Nanobody substitutions against a bacterial 6-phosphogluconolactonase

Target, 6-phosphogluconolactonase: MNHARIVPHGSQEQLAQETSRRVITVLEQAQDERGEATLVLTGGSMGNKVIQAIANDPDSALVDWSRVNVWWSDERFVPGADSERNGVQAADAAQGQLDLEWDRIHPIAASDEMSTAEEAAADYREELATAAEQEGSDSGLPYFDLMLLSLGPDTHVASLFPGREEVTVTSTPVMAVHDSPKPPPTRVTMTLPAINSAERVWLLVAGSAKAEALAAIRDPEATPQSAPGSAAPGSAVRGTEETLLLVTEDALPGLPQDPEG

Starting nanobody: QVQLQESGGGLVQPGGSLRLSCAASGSRIHRYAIGWYRQAPGKQREPVAISLPFFPDEYAEPVKGRFTISRDNAQNKVYLQMNSLKPEDTAVYYCWLRRRLFQEESWGQGTQVTVSS

In silico complex, binder last:
């Protein structure tokens, strides 16, 4: 039985450094088992700090980065060089320090590559299906060893926002999102079924501004079976083998009667 | 199968310019390594300029600063702008692409570039 486990950290820097070591361990183990590893990235300041920590970690040399496949759980549908792109931010954070292979990096298509977010979603579904076929699967998804996600202050993950229909979609692994509550308004996102297909799902929760969101996703009443994650999308994520909440201590409840945590 | 069609070759004087174009069909190119190789008489085919998705473009040392590769993913085309041409640039220029390491490469039929007074 897999349930979410909270792993507290004293600071955002400590969270990033310890998460880096955990990522390296997972990827090295996957490569020992399968000769390659597959990592799904997230945006957000903490997601980028984790990437930067990995790039600067001396133990990153234990991973054969030329055999790491990289995907994103969501992307802003803006031009490819726009600073709002998760892919641009990830590349900036990595600073060219990892020996990645260009054909194993799978960004979601940009608005100067596809005319609509729907076309970008369809393109990503095809990219995922091709990778799955090369692994001998007809499921439409490759094997995800690790899915990194950031928790929003409203409990969103990827571009799955509370109260939106996208949270309930089970018919496709990737879809367009319009009119998102956070700019930019147009996104492409993995759906909950795609996210939850990952072996390990780790949710990054950093800072006291996330304390209420963290409490909300931990509430047993937050994920009714009839509408999993609809009110609190972060409560509906679960890896097939492991689910971690990697948190800073200031996002956890403090002493009793301190609602800021 | 991806099919590649080059155009824009020809005869040009030293110091001149030429722009090669390659149109791809059968698949979208935004995720491909795509670019140009050339083969001079009696020599092996060599890379000239390669556009990589998400990585800096790569250029052979003799053409750096003179040639510029660009791609138009929306129109499924790649271009090679060749400036300050020299007689040693004379070759058949081939459009080339590959989606993944260890996958089959695709080649165009080639277009002749001749730099001569």
């Amino acid at each position: 039985m897999n349930h979410a486990r909270i792993v507290p950290h004293g600071s955002q820097e400590q969270l990033a450094q310890e998460t880096s070591r955990r990522v390296i361990t997972v990827l090295e183990q996957a490569q020992d088992e399968r000769g390659e590893a597959t990592l799904v990235l997230t945006g957000g300041s903490m997601g980028n700090k984790v990437i930067q920590a990995i790039a600067n970690d001396p133990d990153s040399a234990l991973v054969d980065w030329s055999r790491v496949n990289v995907w994103w759980s969501d992307e802003r549908f803006v031009p490819g060089a726009d600073s709002e792109r998760n892919g641009v931010q990830a590349a900036d954070a990595a600073q060219g320090q990892l020996d990645l292979e260009w054909d194993r990096i799978h960004p979601i298509a940009a608005s100067d590559e596809m005319s609509t977010a729907e076309e970008a979603a369809a393109d990503y579904r095809e990219e995922l299906a091709t990778a799955a076929e090369q692994e001998g699967s007809d499921s439409g998804l490759p094997y995800f060893d690790l899915m990194l996600l950031s928790l929003g202050p409203d409990t969103h993950v990827a571009s799955l926002f509370p109260g939106r229909e996208e949270v309930t979609v089970t018919s496709t692994p990737v879809m367009a999102v319009h009119d998102s509550p956070k700019p930019p308004p147009t996104r492409v996102t993995m759906t909950l079924p795609a996210i939850n297909s990952a072996e390990r799902v780790w949710l990054l929760v950093a800072g006291s501004a996330k304390a209420e969101a963290l409490a909300a996703i931990r509430d047993p009443e937050a994920t009714p079976q009839s509408a999993p994650g609809s009110a609190a999308p972060g409560s509906a994520v679960r890896g097939t083998e492991e689910t971690l909440l990697l948190v800073t201590e200031d996002a956890l409840p403090g002493l009793p009667q301190d609602p800021e945590g | 199968q991806v099919q590649l069609q080059e155009s824009g070759g020809g005869l040009v004087q030293p110091g001149g310019s030429l722009r090669l174009s390659c149109a791809a069909s059968g698949s979208r190119i935004h995720r491909y390594a795509i670019g140009w190789y050339r083969q001079a008489p009696g020599k092996q085919r060599e890379p000239v300029a390669i556009s990589l998705p998400f990585f800096p473009d790569e250029y052979a040392e003799p053409v750096k600063g003179r040639f510029t590769i660009s791609r138009d993913n929306a129109q499924n085309k790649v271009y090679l702008q060749m400036n300050s041409l020299k007689p040693e640039d004379t070759a058949v220029y081939y459009c080339w692409l590959r989606r993944r390491l260890f996958q089959e490469e695709s080649w165009g039929q080639g277009t002749q570039v001749t730099v001569s007074s």

The site combines a hydrophobic patch (target L100, W102, I105 and P107) with acidic surroundings (target D103, D112, E113, D123 and E127). At the start, the binder's CDR2 covers the patch, while arginines in CDR1 and CDR3 reach the acids. Numbering is sequential along each chain and follows no antibody scheme.

Every structure and binding outcome here comes from computation, not experiment. Each trial modifies the running best, initially the starting nanobody, and is compared with it. Substitutions are always in the binder and carry forward only where stated.

1. F55->L leaves predicted affinity about the same. In CDR2, leucine keeps the phenylalanine's contacts with target L100, W102 and I105, though not E101. A smaller hydrophobic side chain seems adequate in this background.

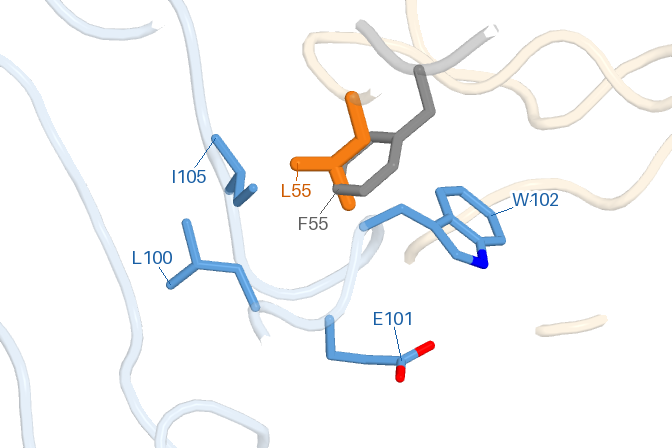
F55->L beside target L100, E101, W102 and I105, with the old side chain gray, the new one orange and target residues blue. In every panel, a dashed line is a polar contact in that particular model; the description keeps to bonds found in a majority of the models.

2. F54->L/F55->I/L101->V ranks worse. Binder L54 adds target W72 and G87 to its neighbors, but I55 loses target E101 and I105. In CDR3, valine gives up a marginal contact with target D103. The cost cannot be assigned to any one substitution.

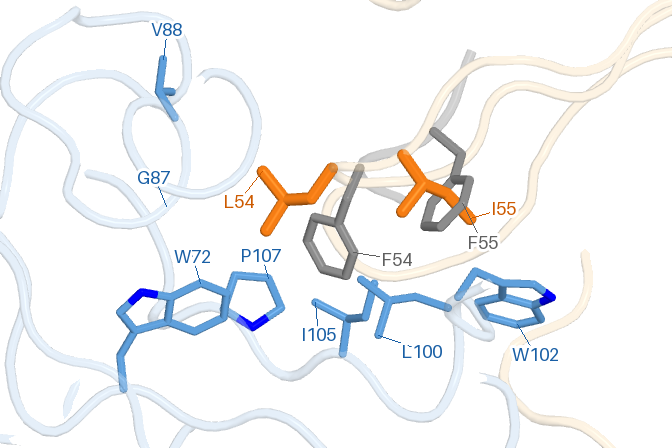
F54->L/F55->I among target W72, G87, L100, W102, I105 and P107.

3. With R28->T, computed binding holds steady. This CDR1 position loses its hydrogen bond to the backbone of target E113 and only brushes target M114. New salt bridges, from binder R98 to target D103 and binder R99 to target E126, may compensate.

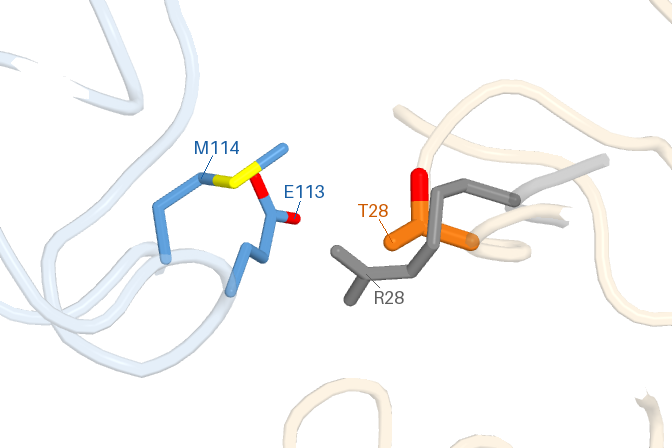
R28->T near target E113 and M114.

4. R98->K increases predicted affinity and becomes the running best. Both side chains at this CDR3 position merely graze target W102, while elsewhere binder R28 gains contact with target M114. The contacts do not clearly explain the improvement.

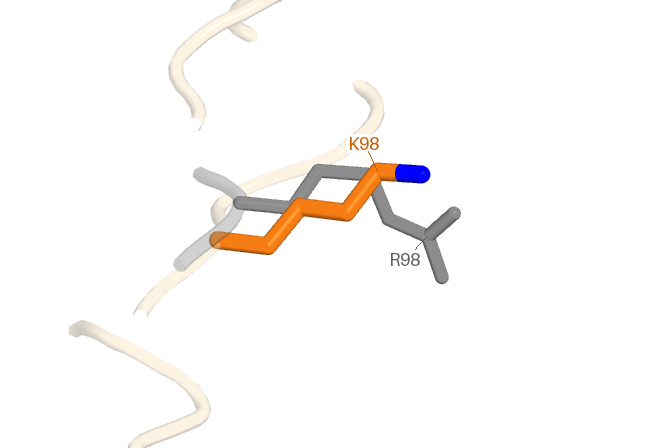
R98->K, with no target residue close enough to be drawn.

5. R28->K/F55->L/F102->E ranks about level with the running best. Binder K28 loses the backbone hydrogen bond to target E113, while L55 preserves the hydrophobic contacts. In CDR3, E102 leaves target H106 and T130, and binder R99 loses its salt bridge to target E127. Binder F54 shifts from target P107 to W72, G87 and A91, possibly offsetting these losses.

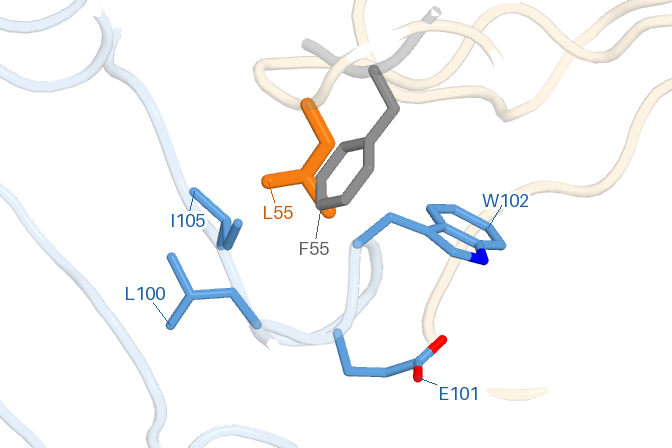
F55->L beside target L100, E101, W102 and I105.

6. Computed binding goes down with F55->L alone, now alongside binder K98. Where phenylalanine meets target L100, W102 and I105, leucine retains only W102. It keeps more of the patch in trial 1, so its fit appears to depend on the surrounding sequence.

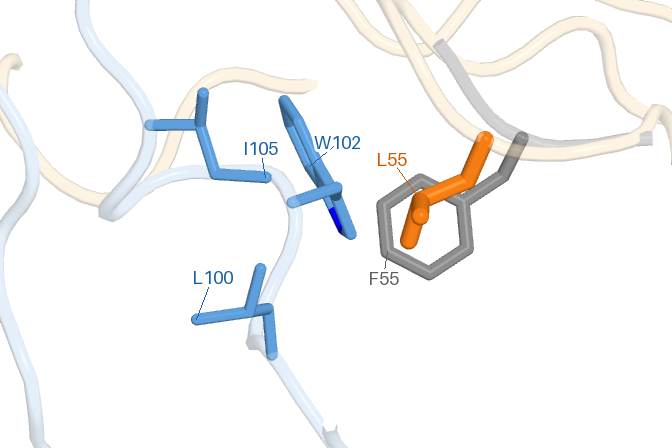
F55->L with target L100, W102 and I105.

7. F54->L sharply decreases predicted affinity. Either side chain rests against target P107, so the local contacts explain little. CDR3 gains contacts with target W102, I105 and H106, but binder R99 loses its salt bridge to target E127, suggesting a rearrangement beyond CDR2.

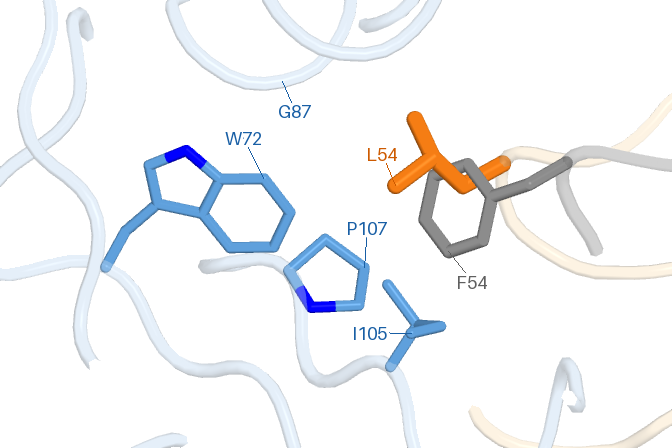
F54->L near target W72, G87, I105 and P107.

8. R28->K makes no real difference to computed binding. Lysine stays against target M114 but drops the hydrogen bond to the target E113 backbone. As in trial 3, that bond appears dispensable.

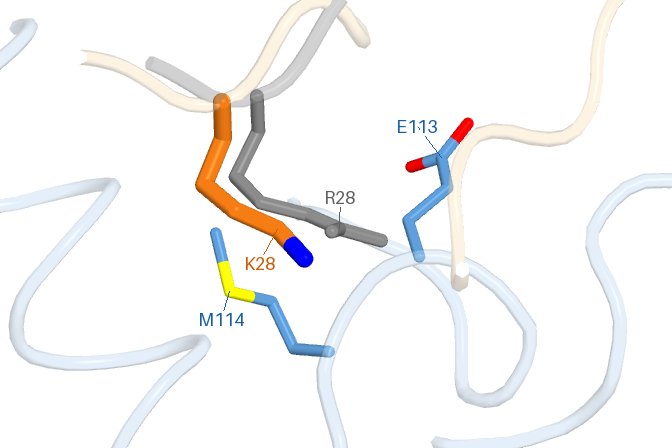
R28->K beside target E113 and M114.

9. A33->V ranks far worse. This CDR1 residue lies against target W102 before and after, but binder F55 loses target L100, and binder N73 loses a hydrogen bond to target E113. The branched side chain may crowd the tryptophan and disturb the fit nearby.

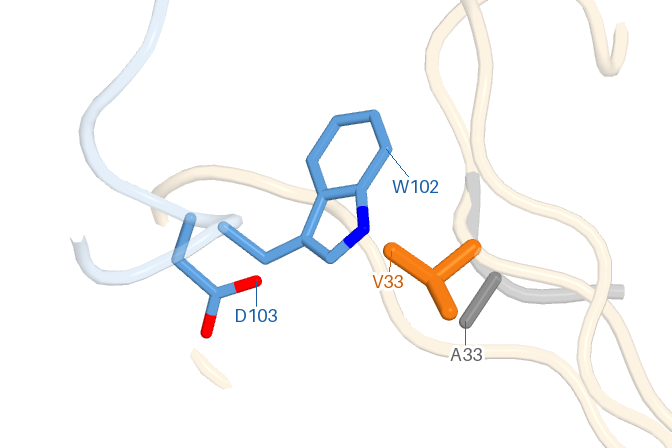
A33->V next to target W102 and D103.

10. F54->L/F55->L/K98->S increases predicted affinity, and all three substitutions enter the running best. Binder L54 extends beyond target P107 to W72, G87 and A91, while L55 retains target L100, W102 and I105. Binder S98 settles against target W102, which lysine only skims. In CDR1, H30 gains a hydrogen bond to target D112, although bonds to the backbones of target E113 and P107 disappear. Each leucine alone ranks worse with K98, so the substitutions probably depend on one another; serine's share is not isolated.

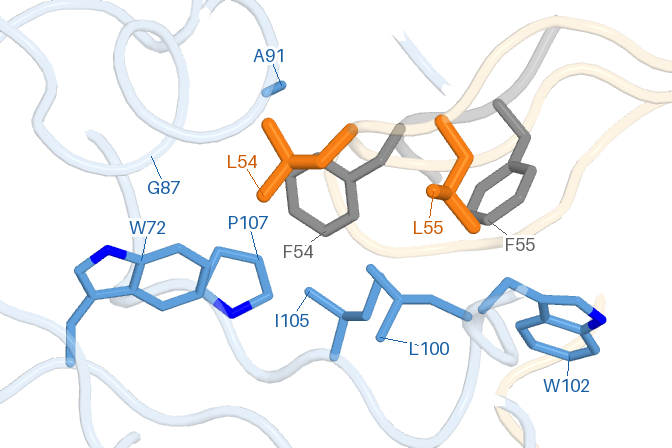
F54->L/F55->L among target W72, G87, A91, L100, W102, I105 and P107.

11. With A33->I/L54->K/F102->R, computed binding goes down steeply. The pose shifts, and binder K54 abandons target W72, G87, A91 and P107. Binder I33 still meets target W102, and R102 forms a salt bridge with target E127. A charge in a nonpolar pocket and extra bulk at position 33 are both plausible causes.

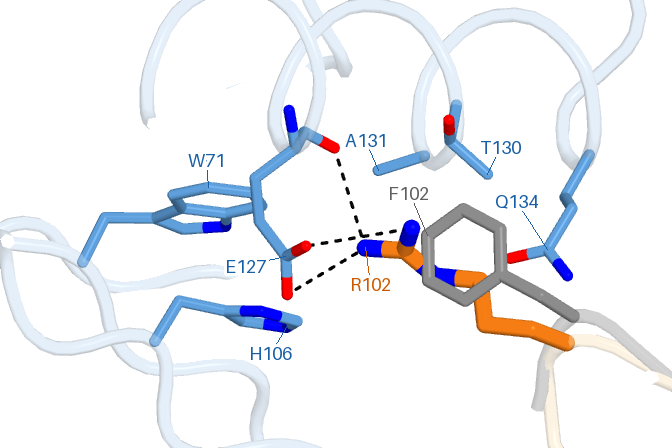
F102->R near target H106, E127, T130 and Q134, with the old binder laid onto the new pose.

12. H30->N/R31->H/R100->L greatly decreases predicted affinity. Binder N30 loses the hydrogen bond to target D112. At position 31, salt bridges to target E113, D123 and E127 give way to hydrogen bonds with D123 and E127. Leucine at binder position 100 cannot pair with target E101 and D103. Removing positive charge opposite these acids probably matters, though the effects are not separated.

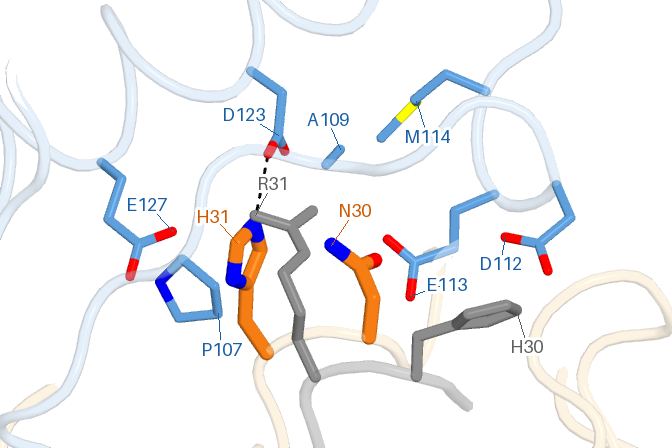
H30->N/R31->H among target P107, D112, E113, D123 and E127.

13. H30->N/A33->W/L55->E ranks much worse. The nanobody adopts a different pose, with its N30 bonding to target D123 instead of D112. Neither binder W33 nor E55 keeps a stable contact, whereas both predecessors lie against target W102. The bulky ring, the new charge or both may dislodge the binder from the patch.

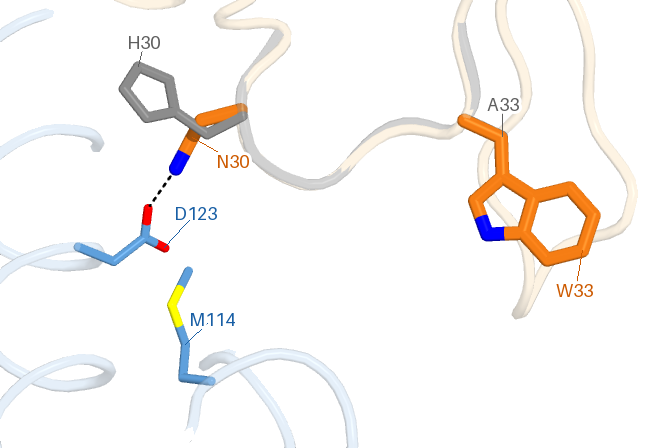
H30->N/A33->W with target M114 and D123, the old binder laid onto the new pose.

14. R99->E leaves predicted affinity essentially unchanged. This CDR3 position loses its salt bridge to target E127 and just grazes target W102. Binder R100 switches from target E101 and D103 to E127, which may explain why the charge reversal is tolerated.

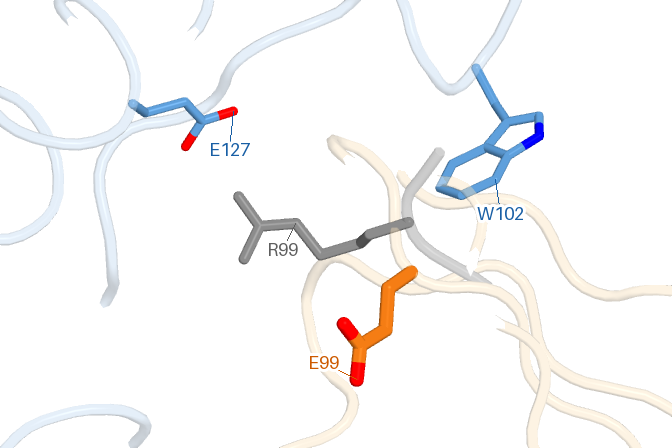
R99->E near target W102 and E127.

15. Computed binding goes down with R28->K/L101->Y/F102->Y. Binder K28 lacks arginine's hydrogen bond to the target D112 backbone. Binder Y101 moves from target E127, T130 and A131 toward D103 and R104, while Y102 trades target E126 and E127 for H106 and Q134. Either loop could account for the decline.

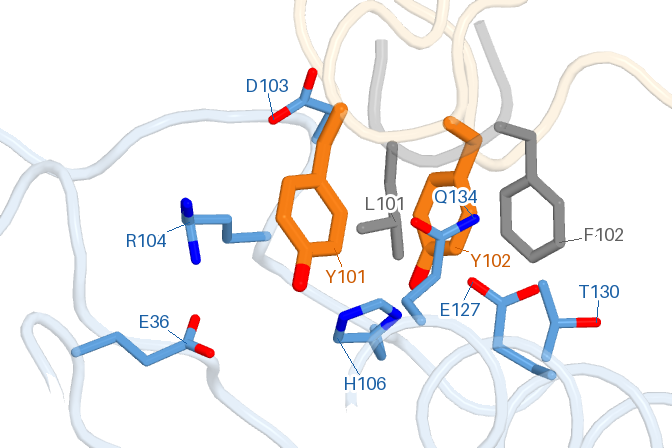
L101->Y/F102->Y near target D103, R104, H106, E127, T130 and Q134, with the old binder laid onto the new pose.

16. R28->K on its own ranks worse. Lysine loses the backbone hydrogen bond to target D112 and only brushes target E113 and M114. The same substitution is neutral in trial 8, where arginine bonds to target E113, so the guanidinium group may matter more in its present arrangement.

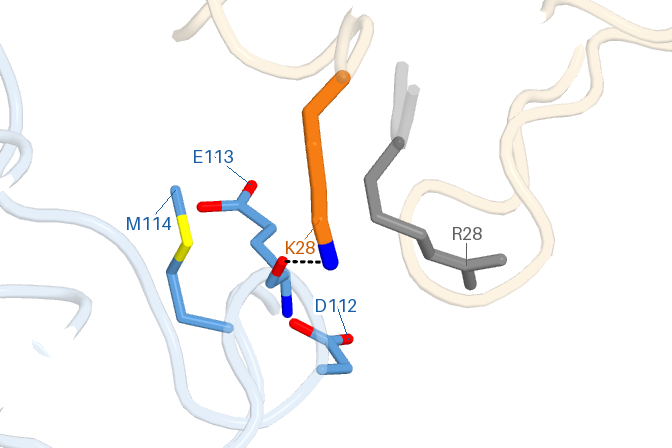
R28->K beside target D112, E113 and M114.

17. R100->M decreases predicted affinity by a wide margin. Methionine makes a backbone hydrogen bond to target D103 but cannot replace the salt bridges to target E101 and D103. Binder H30 also loses target D112. Since methionine is long and flexible too, the missing charge is the likely cause.

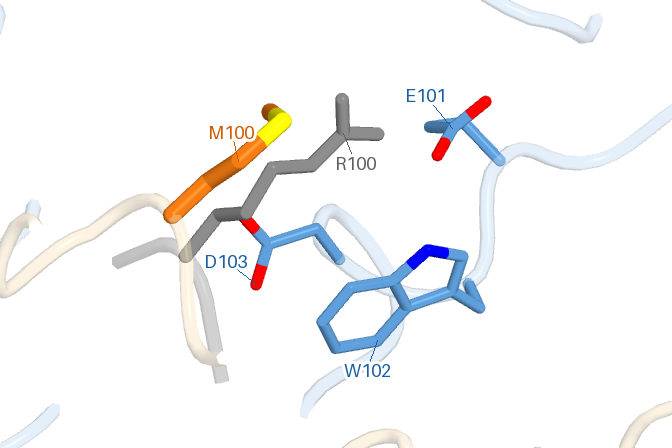
R100->M with target E101, W102 and D103.

The overall best is the design from trial 10: QVQLQESGGGLVQPGGSLRLSCAASGSRIHRYAIGWYRQAPGKQREPVAISLPLLPDEYAEPVKGRFTISRDNAQNKVYLQMNSLKPEDTAVYYCWLSRRLFQEESWGQGTQVTVSS

It differs from the start by F54->L/F55->L/R98->S and ranks far better. Confidence in its predicted interface is moderate.

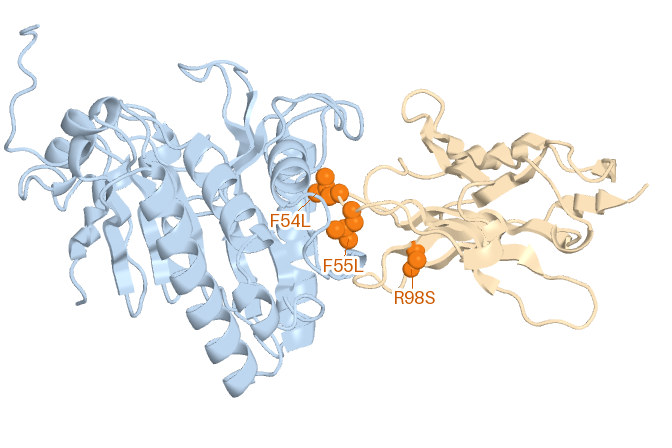
The final complex, with the target pale blue, the binder pale orange and the side chains from F54->L/F55->L/R98->S as orange spheres.

The predictions favor a close-fitting, nonpolar surface around target W102, formed by binder A33, L52 and L55, with a small S98 alongside. Binder L54 extends this surface to target W72, G87, A91 and P107. The leucines at 54 and 55 are favored as a set with S98; neither helps alone. Alanine is preferred at 33, since every design with a larger residue there ranks far worse, although only valine is tested alone. Charges at 54 and 55 also look unfavorable, on the evidence of combined substitutions.

Around that core, the predictions favor arginines that reach the target's acids. The clearest case is binder R100, opposite target E101 and D103. Binder R31, facing target E113, D123 and E127, has less direct support, while R28 is preferred over lysine in the final background. Binder H30 against target D112, and binder L101 and F102 along the helix bearing target E127 and T130, are reasonable to retain, though none is tested singly. Not every salt bridge is needed: binder position 99 accepts glutamate with little change in computed binding.